# Side-chain replacements in a nanobody against a Helicobacter RelE/ParE toxin

## The starting design and its pose

The starting design was a 126-residue nanobody modelled against a type II toxin-antitoxin system RelE/ParE family toxin from Helicobacter. It sat across a strand near the target's N terminus and the helical surface beside it. All structures and binding effects described here were inferred by computation, and none was observed in an experiment.

Target sequence: MQLEIQAPAFKEIQKDFDRKTQEQIIEKLAYFAQNYESIIQTKNVEKLQNSDVYKYRLSLDIRAIFITYYEYENGIIVILSVTSRQNAYKSTKMQKYENLANDFLKSHKTPKKEIK

Starting nanobody: QVQLVESGGGLVQAGGSLRLSCAASGRGFSLYSVGWFRQAPGKEREIVGAILAYRTRAYYADSVRGRVTISRDYAQNTVYLQMNSLKPEDTAVYYCAAVEPTTGTVGVDPSDYDYWGQGTQVTVSS

The predicted pose of the binder on its target:
């Protein structure tokens, strides 16, 4: 699988965690994408109720919120948010995650150059 | 500080392939966006493509799109440029460059990058 961390999620990583933890988060997410088929079958991955949105346990206290998206050749793990365990389970966050997922799906047709 | 060393350049016939490597030393390379640039004789340094810190999907310049692939090995702190269907106009010195991103944008200008390798020569004969 390929990895794509959405800009809001990357800003959360930069804002909420120290440099060492940011490195670990990025490296663990890359490892997850490389080993998707085995990791998706574990207790570390959980589907959020009534959605195609998933949670991945990065550590005891850190969750990545993601969806999968498939192009003709490859699947992509799309990281919508990286947040605390406590925040990841709040019902008030579900609409945010669904909105982020829908925004990606609506706009994502082919890879394009991003510009400031 | 990060230090970058390119390798894998050389002489290849038109239609051939090369894989360039950008090996990094130093901590936190996984947080860096990496760009590949090239400079042909008498020309300005131009982007070939870039891979952002927060995604594995790369950006490619139109002149090379469909012929190059950028990939990243986080465990080895290395970024690769696979070049296929090489043409004489691909002859250049190829550089890798790195920057810590401020936002989710692709830096396409050399001035957007803080750290540079020494370059590796690619020569494509007809």
């Amino acid at each position: 699988m390929q990895l794509e961390i959405q800009a809001p999620a990357f800003k959360e990583i930069q804002k909420d965690f120290d440099r060492k933890t940011q490195e670990q988060i990025i490296e663990k997410l890359a490892y997850f994408a490389q080993n998707y088929e085995s990791i998706i079958q574990t207790k570390n991955v959980e589907k959020l109720q009534n959605s195609d949105v998933y949670k991945y346990r990065l550590s005891l206290d850190i969750r990545a919120i993601f969806i999968t998206y498939y192009e003709y050749e490859n699947g992509i793990i799309v990281i919508l948010s990286v947040t605390s365990r406590q925040n990841a389970y709040k019902s008030t966050k579900m609409q945010k995650y669904e909105n982020l997922a829908n925004d990606f799906l609506k706009s994502h047709k082919t890879p394009k150059k991003e510009i400031k | 500080q990060v230090q970058l060393v390119e390798s894998g350049g050389g002489l290849v016939q038109a239609g051939g392939s090369l894989r360039l490597s950008c090996a990094a030393s130093g901590r936190g390379f996984s947080l860096y966006s990496v760009g590949w640039f090239r400079q042909a004789p008498g020309k300005e340094r131009e982007i070939v493509g870039a891979i952002l810190a927060y995604r594995t999907r790369a950006y490619y310049a139109d002149s090379v799109r469909g012929r190059v692939t950028i990939s990243r090995d986080y465990a080895q702190n290395t970024v690769y440029l696979q070049m296929n269907s090489l043409k004489p106009e691909d002859t250049a010195v190829y550089y890798c460059a790195a920057v810590e991103p401020t936002t989710g944008t692709v830096g396409v200008d050399p001035s957007d990058y803080d750290y540079w390798g020494q370059g590796t020569q690619v020569t494509v004969s007809s």

Residues are numbered sequentially along each chain, without an antibody numbering scheme.

CDR2 ran along the strand, with binder Tyr54 and Thr56 forming main-chain hydrogen bonds to target Ile5 and Leu3. Binder Arg55 and Arg57 made salt bridges with target Glu4 and Glu71. On the helical surface, binder Ala53, Tyr54 and Pro101 gathered around target Phe10, while binder Leu31 lay against target Arg19, Gln22 and Glu23. Further salt bridges joined binder Arg27 to target Glu23 and binder Glu100 to target Arg19. Tyr74, in the nanobody framework, rested on target Ile26 and Ala30.

Each variant was made from the best design up to that point, called the incumbent. Replacements always refer to the binder.

## Positions across the three CDRs

With Y54H, the modelled interaction got stronger. Histidine kept this CDR2 position's main-chain hydrogen bond with target Ile5 and, like tyrosine, lay against Ile5 and Phe10. Elsewhere, binder Tyr74 gained contact with target Glu27. The smaller ring may have fitted more easily between strand and helix, although its unchanged partners left the cause uncertain. Y54H was carried forward.

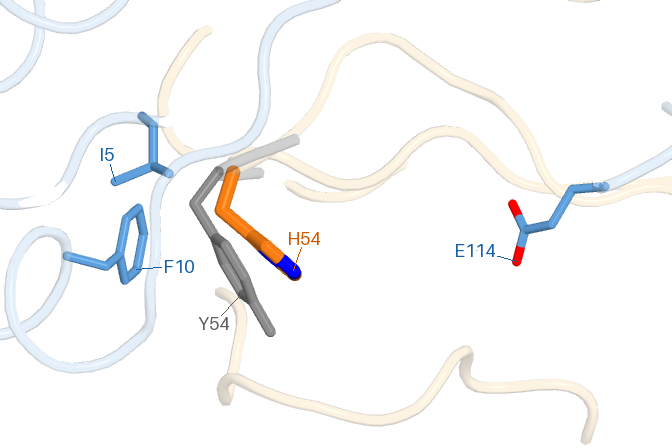
Y54H beside target Ile5, Phe10 and Glu114, with the old side chain in gray, the new one in orange and target residues in blue. Throughout, dashed lines are the polar contacts of just the one model drawn; the description keeps to bonds found in a majority of the models.

S30D, in CDR1, was predicted to bind far worse. In the incumbent, binder Ser30 touched target Glu27 and hydrogen-bonded to it, whereas the aspartate variant could not be placed reliably on the target. A carboxylate here would face another negative charge and could not donate that hydrogen bond, which plausibly explained the result. Ser30 stayed.

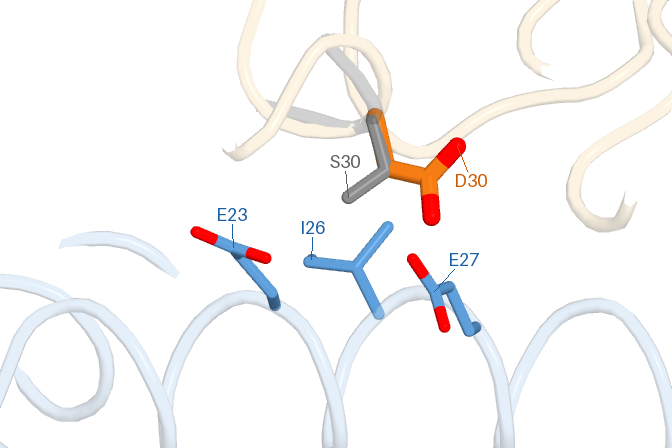
S30D laid onto the earlier design's pose, with target Glu23, Ile26 and Glu27.

Computed binding went up with V106T. Neither valine nor threonine at this CDR3 position kept a lasting contact with the target, and the only interface change was the loss of the salt bridge from binder Arg57 to target Glu71. Threonine is a more polar residue of similar shape, but the contacts did not explain the gain. The incumbent became Y54H/V106T.

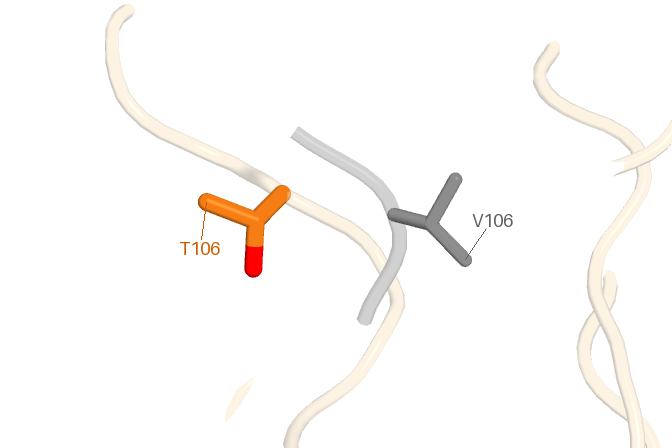
V106T, with no target residue near enough to be drawn.

## CDR2 opposite target Glu4

R55N made the modelled interaction much weaker and was dropped. Binder Arg55 had lain along target Glu4 and formed a salt bridge with it. Asparagine still touched Glu4 but offered a neutral hydrogen bond in place of the charge pair. Binder Ser30 also lost its hold on target Glu27, and binder Thr56 lost its hydrogen bond to target Gln2. The return of the bridge between binder Arg57 and target Glu71 evidently did not compensate.

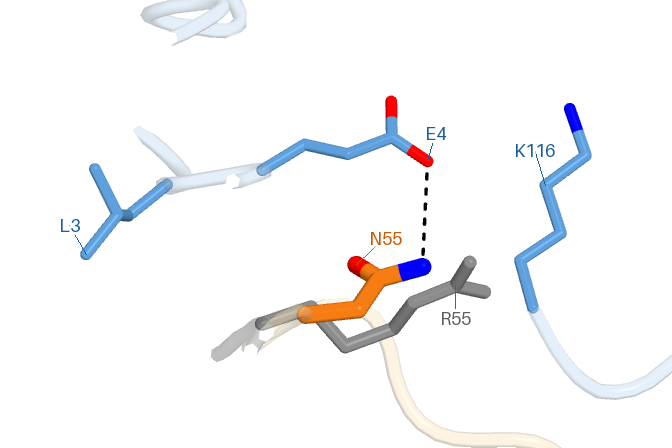
R55N with target Leu3, Glu4 and Lys116.

R55V was also predicted to be very harmful. Valine stayed in contact with target Glu4 but had no polar group to offer it. Binder Arg57 now formed salt bridges with target Glu4 and Glu71 while losing its backbone hydrogen bond to Gln2, and binder Arg27 paired with target Glu23. Since a polar and a nonpolar replacement both fared badly despite new salt bridges elsewhere, arginine's charge, length or both probably mattered at this particular position. Arg55 was retained.

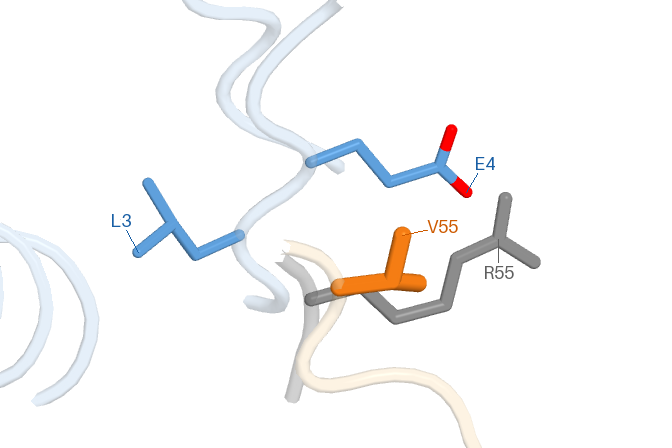
R55V with target Leu3 and Glu4.

## The helical surface around target Gln22

The E100Y variant was predicted to bind better. Binder Glu100, in CDR3, had made a salt bridge with target Arg19. Tyrosine gave that up, settled against target Gln14 and Arg19, and hydrogen-bonded to Gln22. Binder Arg57 regained its bridge to target Glu71, while binder Leu31 lost contact with Arg19.

An aromatic ring can cover the aliphatic stems of long polar side chains while its hydroxyl finds a partner. That broader fit may have been worth more than the original charge pair. The incumbent became Y54H/E100Y/V106T.

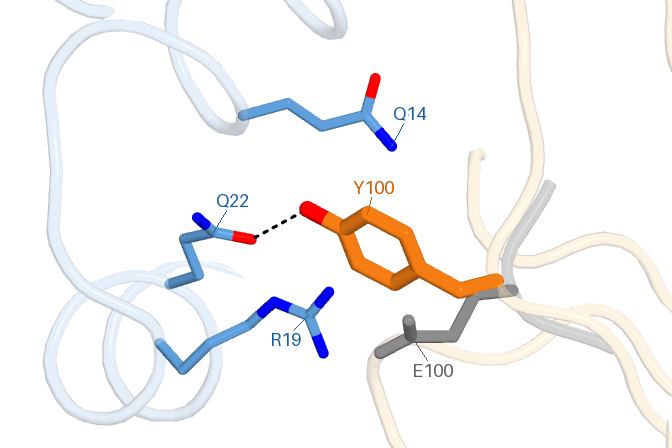
E100Y with target Gln14, Arg19 and Gln22.

L31Y sent computed binding sharply down. In CDR1, leucine had fitted against target Gln22, Glu23 and Ile26. Tyrosine kept those neighbours and also reached Phe10, Ile13 and Gln14. However, binder Gly28 lost its backbone hydrogen bond to target Glu23, binder Tyr74 left target Glu27, and binder Tyr100 left target Gln14. The larger ring seemed to win its contacts by displacing other parts of the nanobody, so touching more of the target brought no benefit. Leu31 stayed.

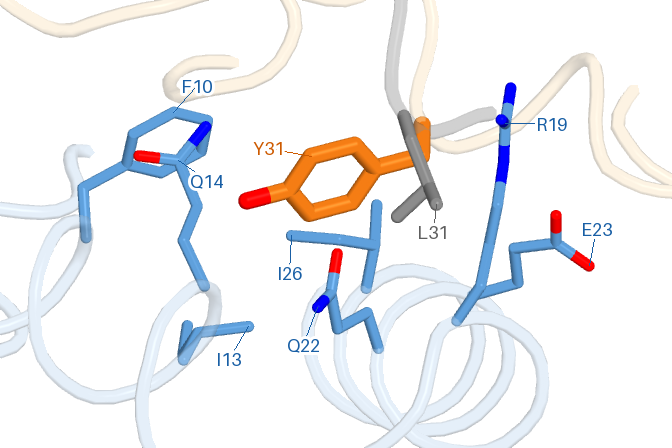
L31Y among target Phe10, Ile13, Gln14, Arg19, Gln22, Glu23 and Ile26.

## The flank of CDR2

A58S was predicted to bind much worse and was set aside. Neither alanine nor serine made a persistent contact with the target, although binder Leu31 lost its contact with target Ile26 in the variant. The added hydroxyl might have altered how the loop sat, but the contacts gave no clear reason for so large an effect.

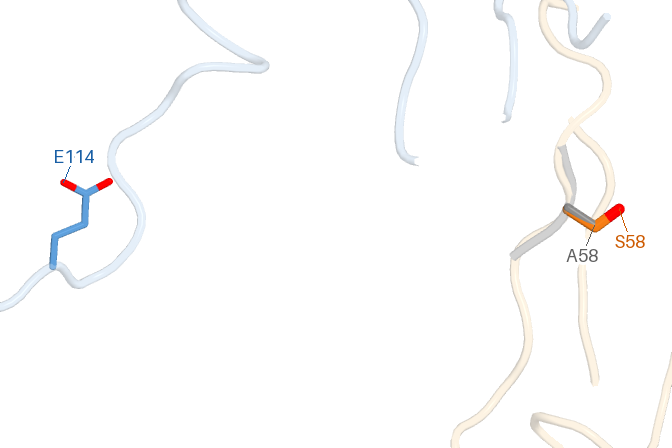
A58S with target Glu114.

## CDR1 opposite target Glu27

With S30Y, the modelled interaction became far weaker. Binder Ser30 had supplied a small hydroxyl group to hydrogen-bond with target Glu27, and with tyrosine there no dependable bound arrangement emerged. Tyrosine also carries a hydroxyl, but at the far end of a rigid ring that probably did not fit so near the helix. The incumbent was unchanged.

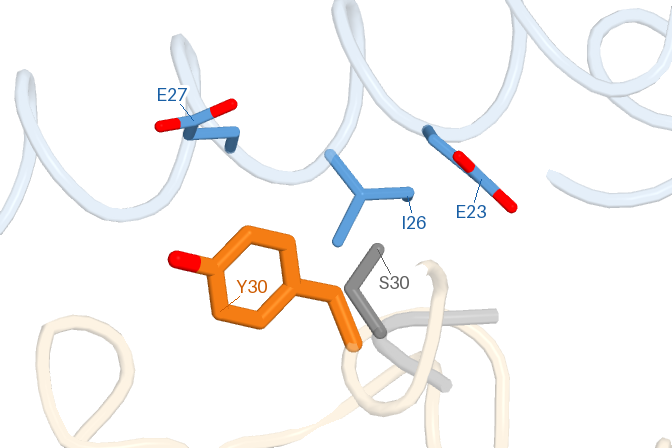
S30Y with target Glu23, Ile26 and Glu27.

S30R was predicted to be strongly harmful as well. Arginine touched target Glu23 and Glu27 and replaced serine's hydrogen bond with a salt bridge to Glu27, while neighbouring binder Leu31 lost contact with target Ile26. A complementary charge was therefore not enough. Together with the aspartate and tyrosine results, this suggested that the site needed a small, neutral hydrogen-bond donor, and serine was kept.

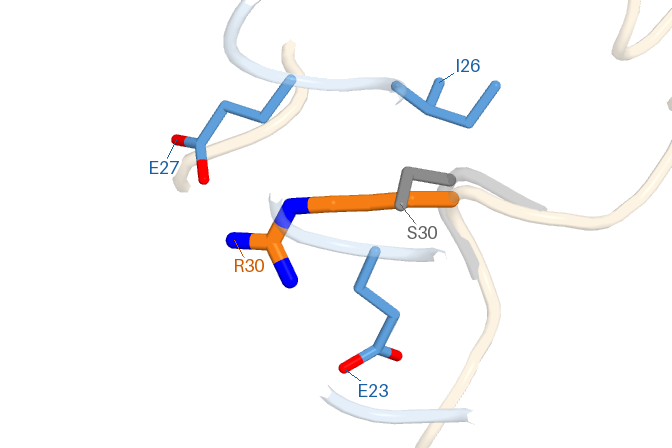
S30R with target Glu23, Ile26 and Glu27.

## Target Gln2, Leu3 and Glu27

R57Y left computed binding about the same. Binder Arg57 had made a backbone hydrogen bond to target Gln2 and a salt bridge with Glu71. Tyrosine instead leaned on Gln2 and hydrogen-bonded to target Glu4, while binder Thr56 lost its hydrogen bond to Gln2. The new contacts apparently balanced the old ones, suggesting that this arginine was easier to replace than binder Arg55. The incumbent kept Arg57.

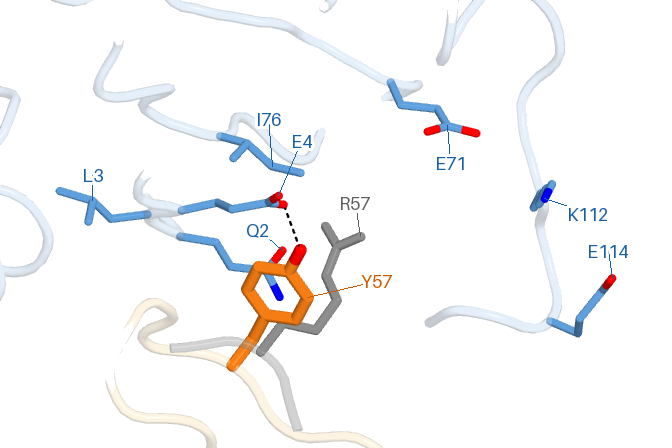
R57Y with nearby target residues, including Gln2, Leu3, Glu4 and Glu71.

S30D, tried again on the incumbent that now carried E100Y/V106T, was once more predicted to bind far worse. Where serine had hydrogen-bonded to target Glu27, aspartate again left the nanobody without a trustworthy placement. The CDR3 replacements had evidently not offset the likely repulsion between the carboxylates, and the variant was discarded.

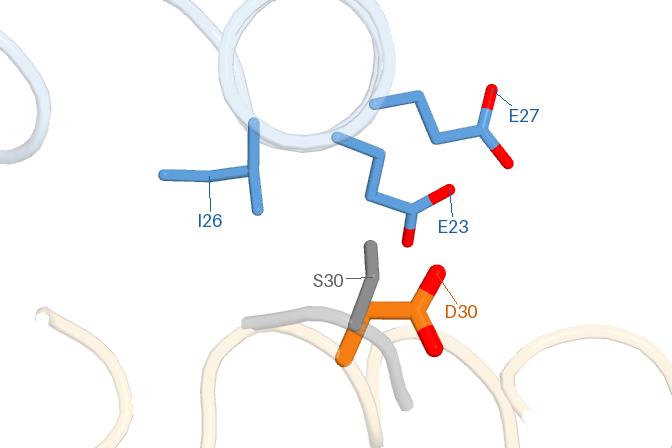
S30D with target Glu23, Ile26 and Glu27.

Computed binding fell steeply with T56V. Binder Thr56 had paired main chain to main chain with target Leu3, rested against it, and made further hydrogen bonds to the Leu3 backbone and to target Gln2. The valine variant yielded no convincing complex. Valine has nearly the same shape as threonine but a methyl in place of the hydroxyl, so that hydroxyl probably helped fasten CDR2 to the strand. Thr56 was retained.

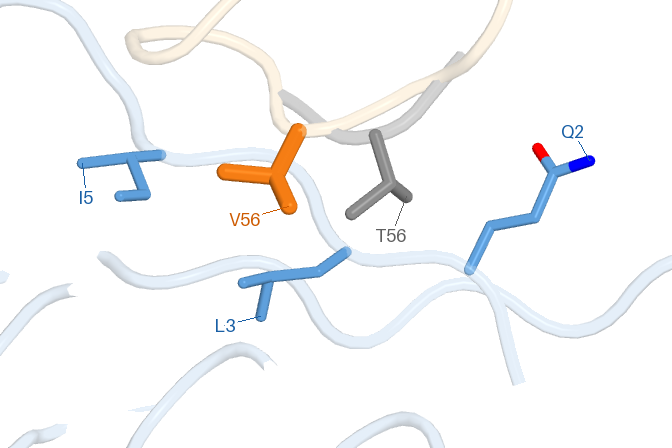
T56V with target Gln2, Leu3 and Ile5.

## CDR3 and the surroundings of target Phe10

P101D weakened the modelled interaction. Like proline, aspartate touched target Phe10 and made a backbone hydrogen bond to Gln14. The losses lay elsewhere, between binder Leu31 and target Ile26 and between binder Tyr100 and target Gln14. Proline's restricted backbone may have held the adjacent tyrosine in place, and its nonpolar ring was probably a better neighbour for phenylalanine than a carboxylate. Pro101 stayed.

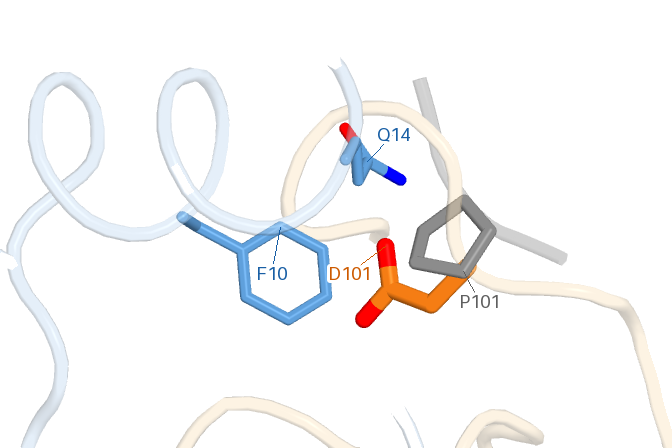
P101D with target Phe10 and Gln14.

T105S was predicted to be harmless, though it offered no advantage. Neither residue engaged the target consistently, and no other contacts changed. Removing a methyl group from this part of CDR3 appeared to matter little, and the replacement was not carried forward.

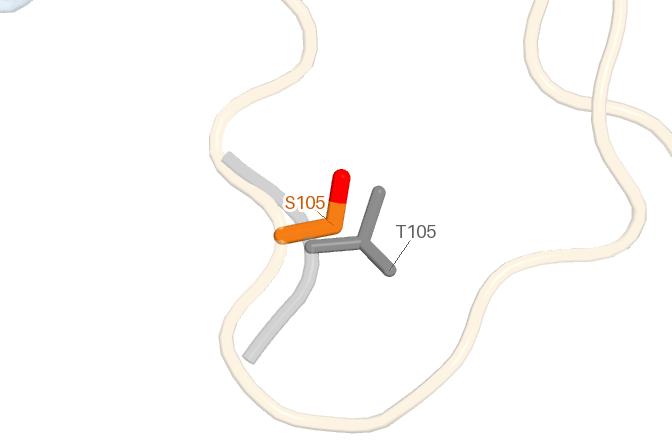
T105S, with no target residue close enough to be shown.

H54Y, which restored the starting residue, was predicted to bind much worse. Both histidine and tyrosine made the main-chain hydrogen bond with target Ile5 and touched Phe10, so the contacts again failed to explain the difference. The direction nevertheless agreed with the earlier Y54H result, with histidine favored both before and after the CDR3 replacements. His54 was kept.

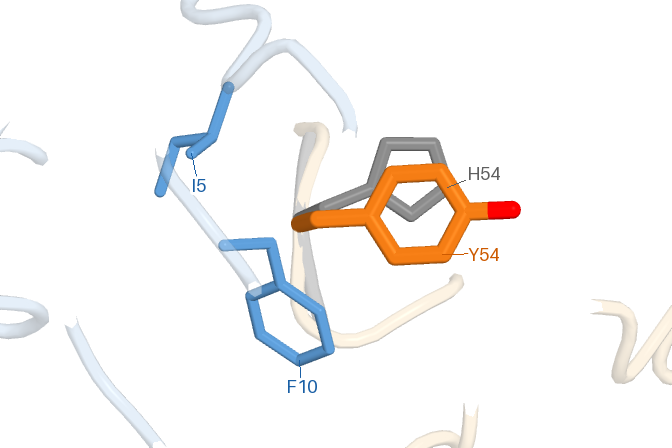
H54Y with target Ile5 and Phe10.

## The whole interface

The best design overall was Y54H/E100Y/V106T. It was predicted to bind far better than the starting nanobody, and its interface was modelled with confidence.

Final nanobody: QVQLVESGGGLVQAGGSLRLSCAASGRGFSLYSVGWFRQAPGKEREIVGAILAHRTRAYYADSVRGRVTISRDYAQNTVYLQMNSLKPEDTAVYYCAAVYPTTGTTGVDPSDYDYWGQGTQVTVSS

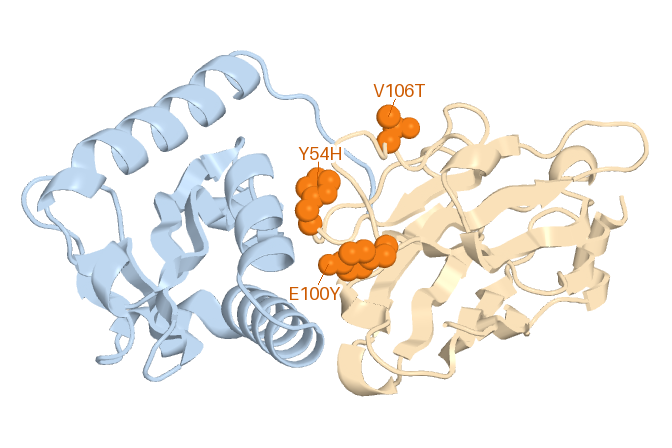
The whole final complex, with the target in pale blue, the binder in pale orange and the side chains that differ from the start as orange spheres.

## What this target wants from a binder

Along the target's strand, the predictions favored a CDR2 that paired its backbone with Leu3 and Ile5. They preferred histidine over tyrosine at binder position 54, a long, positive arginine at 55 beside target Glu4, and threonine with its hydroxyl at 56. Binder Arg55 still touched Glu4 in the final model but no longer formed the salt bridge, so its value may have gone beyond charge. Binder position 57 accepted either arginine or tyrosine.

On the helical surface, the predictions favored a small, neutral serine at binder position 30 facing target Glu27, and leucine at 31 against target Gln22, Glu23 and Ile26. Tyrosine suited binder position 100, where it spanned target Gln14, Arg19 and Gln22, and binder Pro101 joined Ala53 and His54 around target Phe10. Away from direct contact, alanine was preferred to serine at binder position 58 and threonine to valine at 106, both for unclear reasons, while 105 tolerated serine.

The changes to avoid, according to the predictions, were an acidic or bulky residue at binder position 30, a large ring at 31, shorter neutral residues at 55, loss of the hydroxyl at 56 and aspartate at 101. Added salt bridges or a wider footprint did not reliably raise computed binding, and several variants that gained them lost established contacts elsewhere.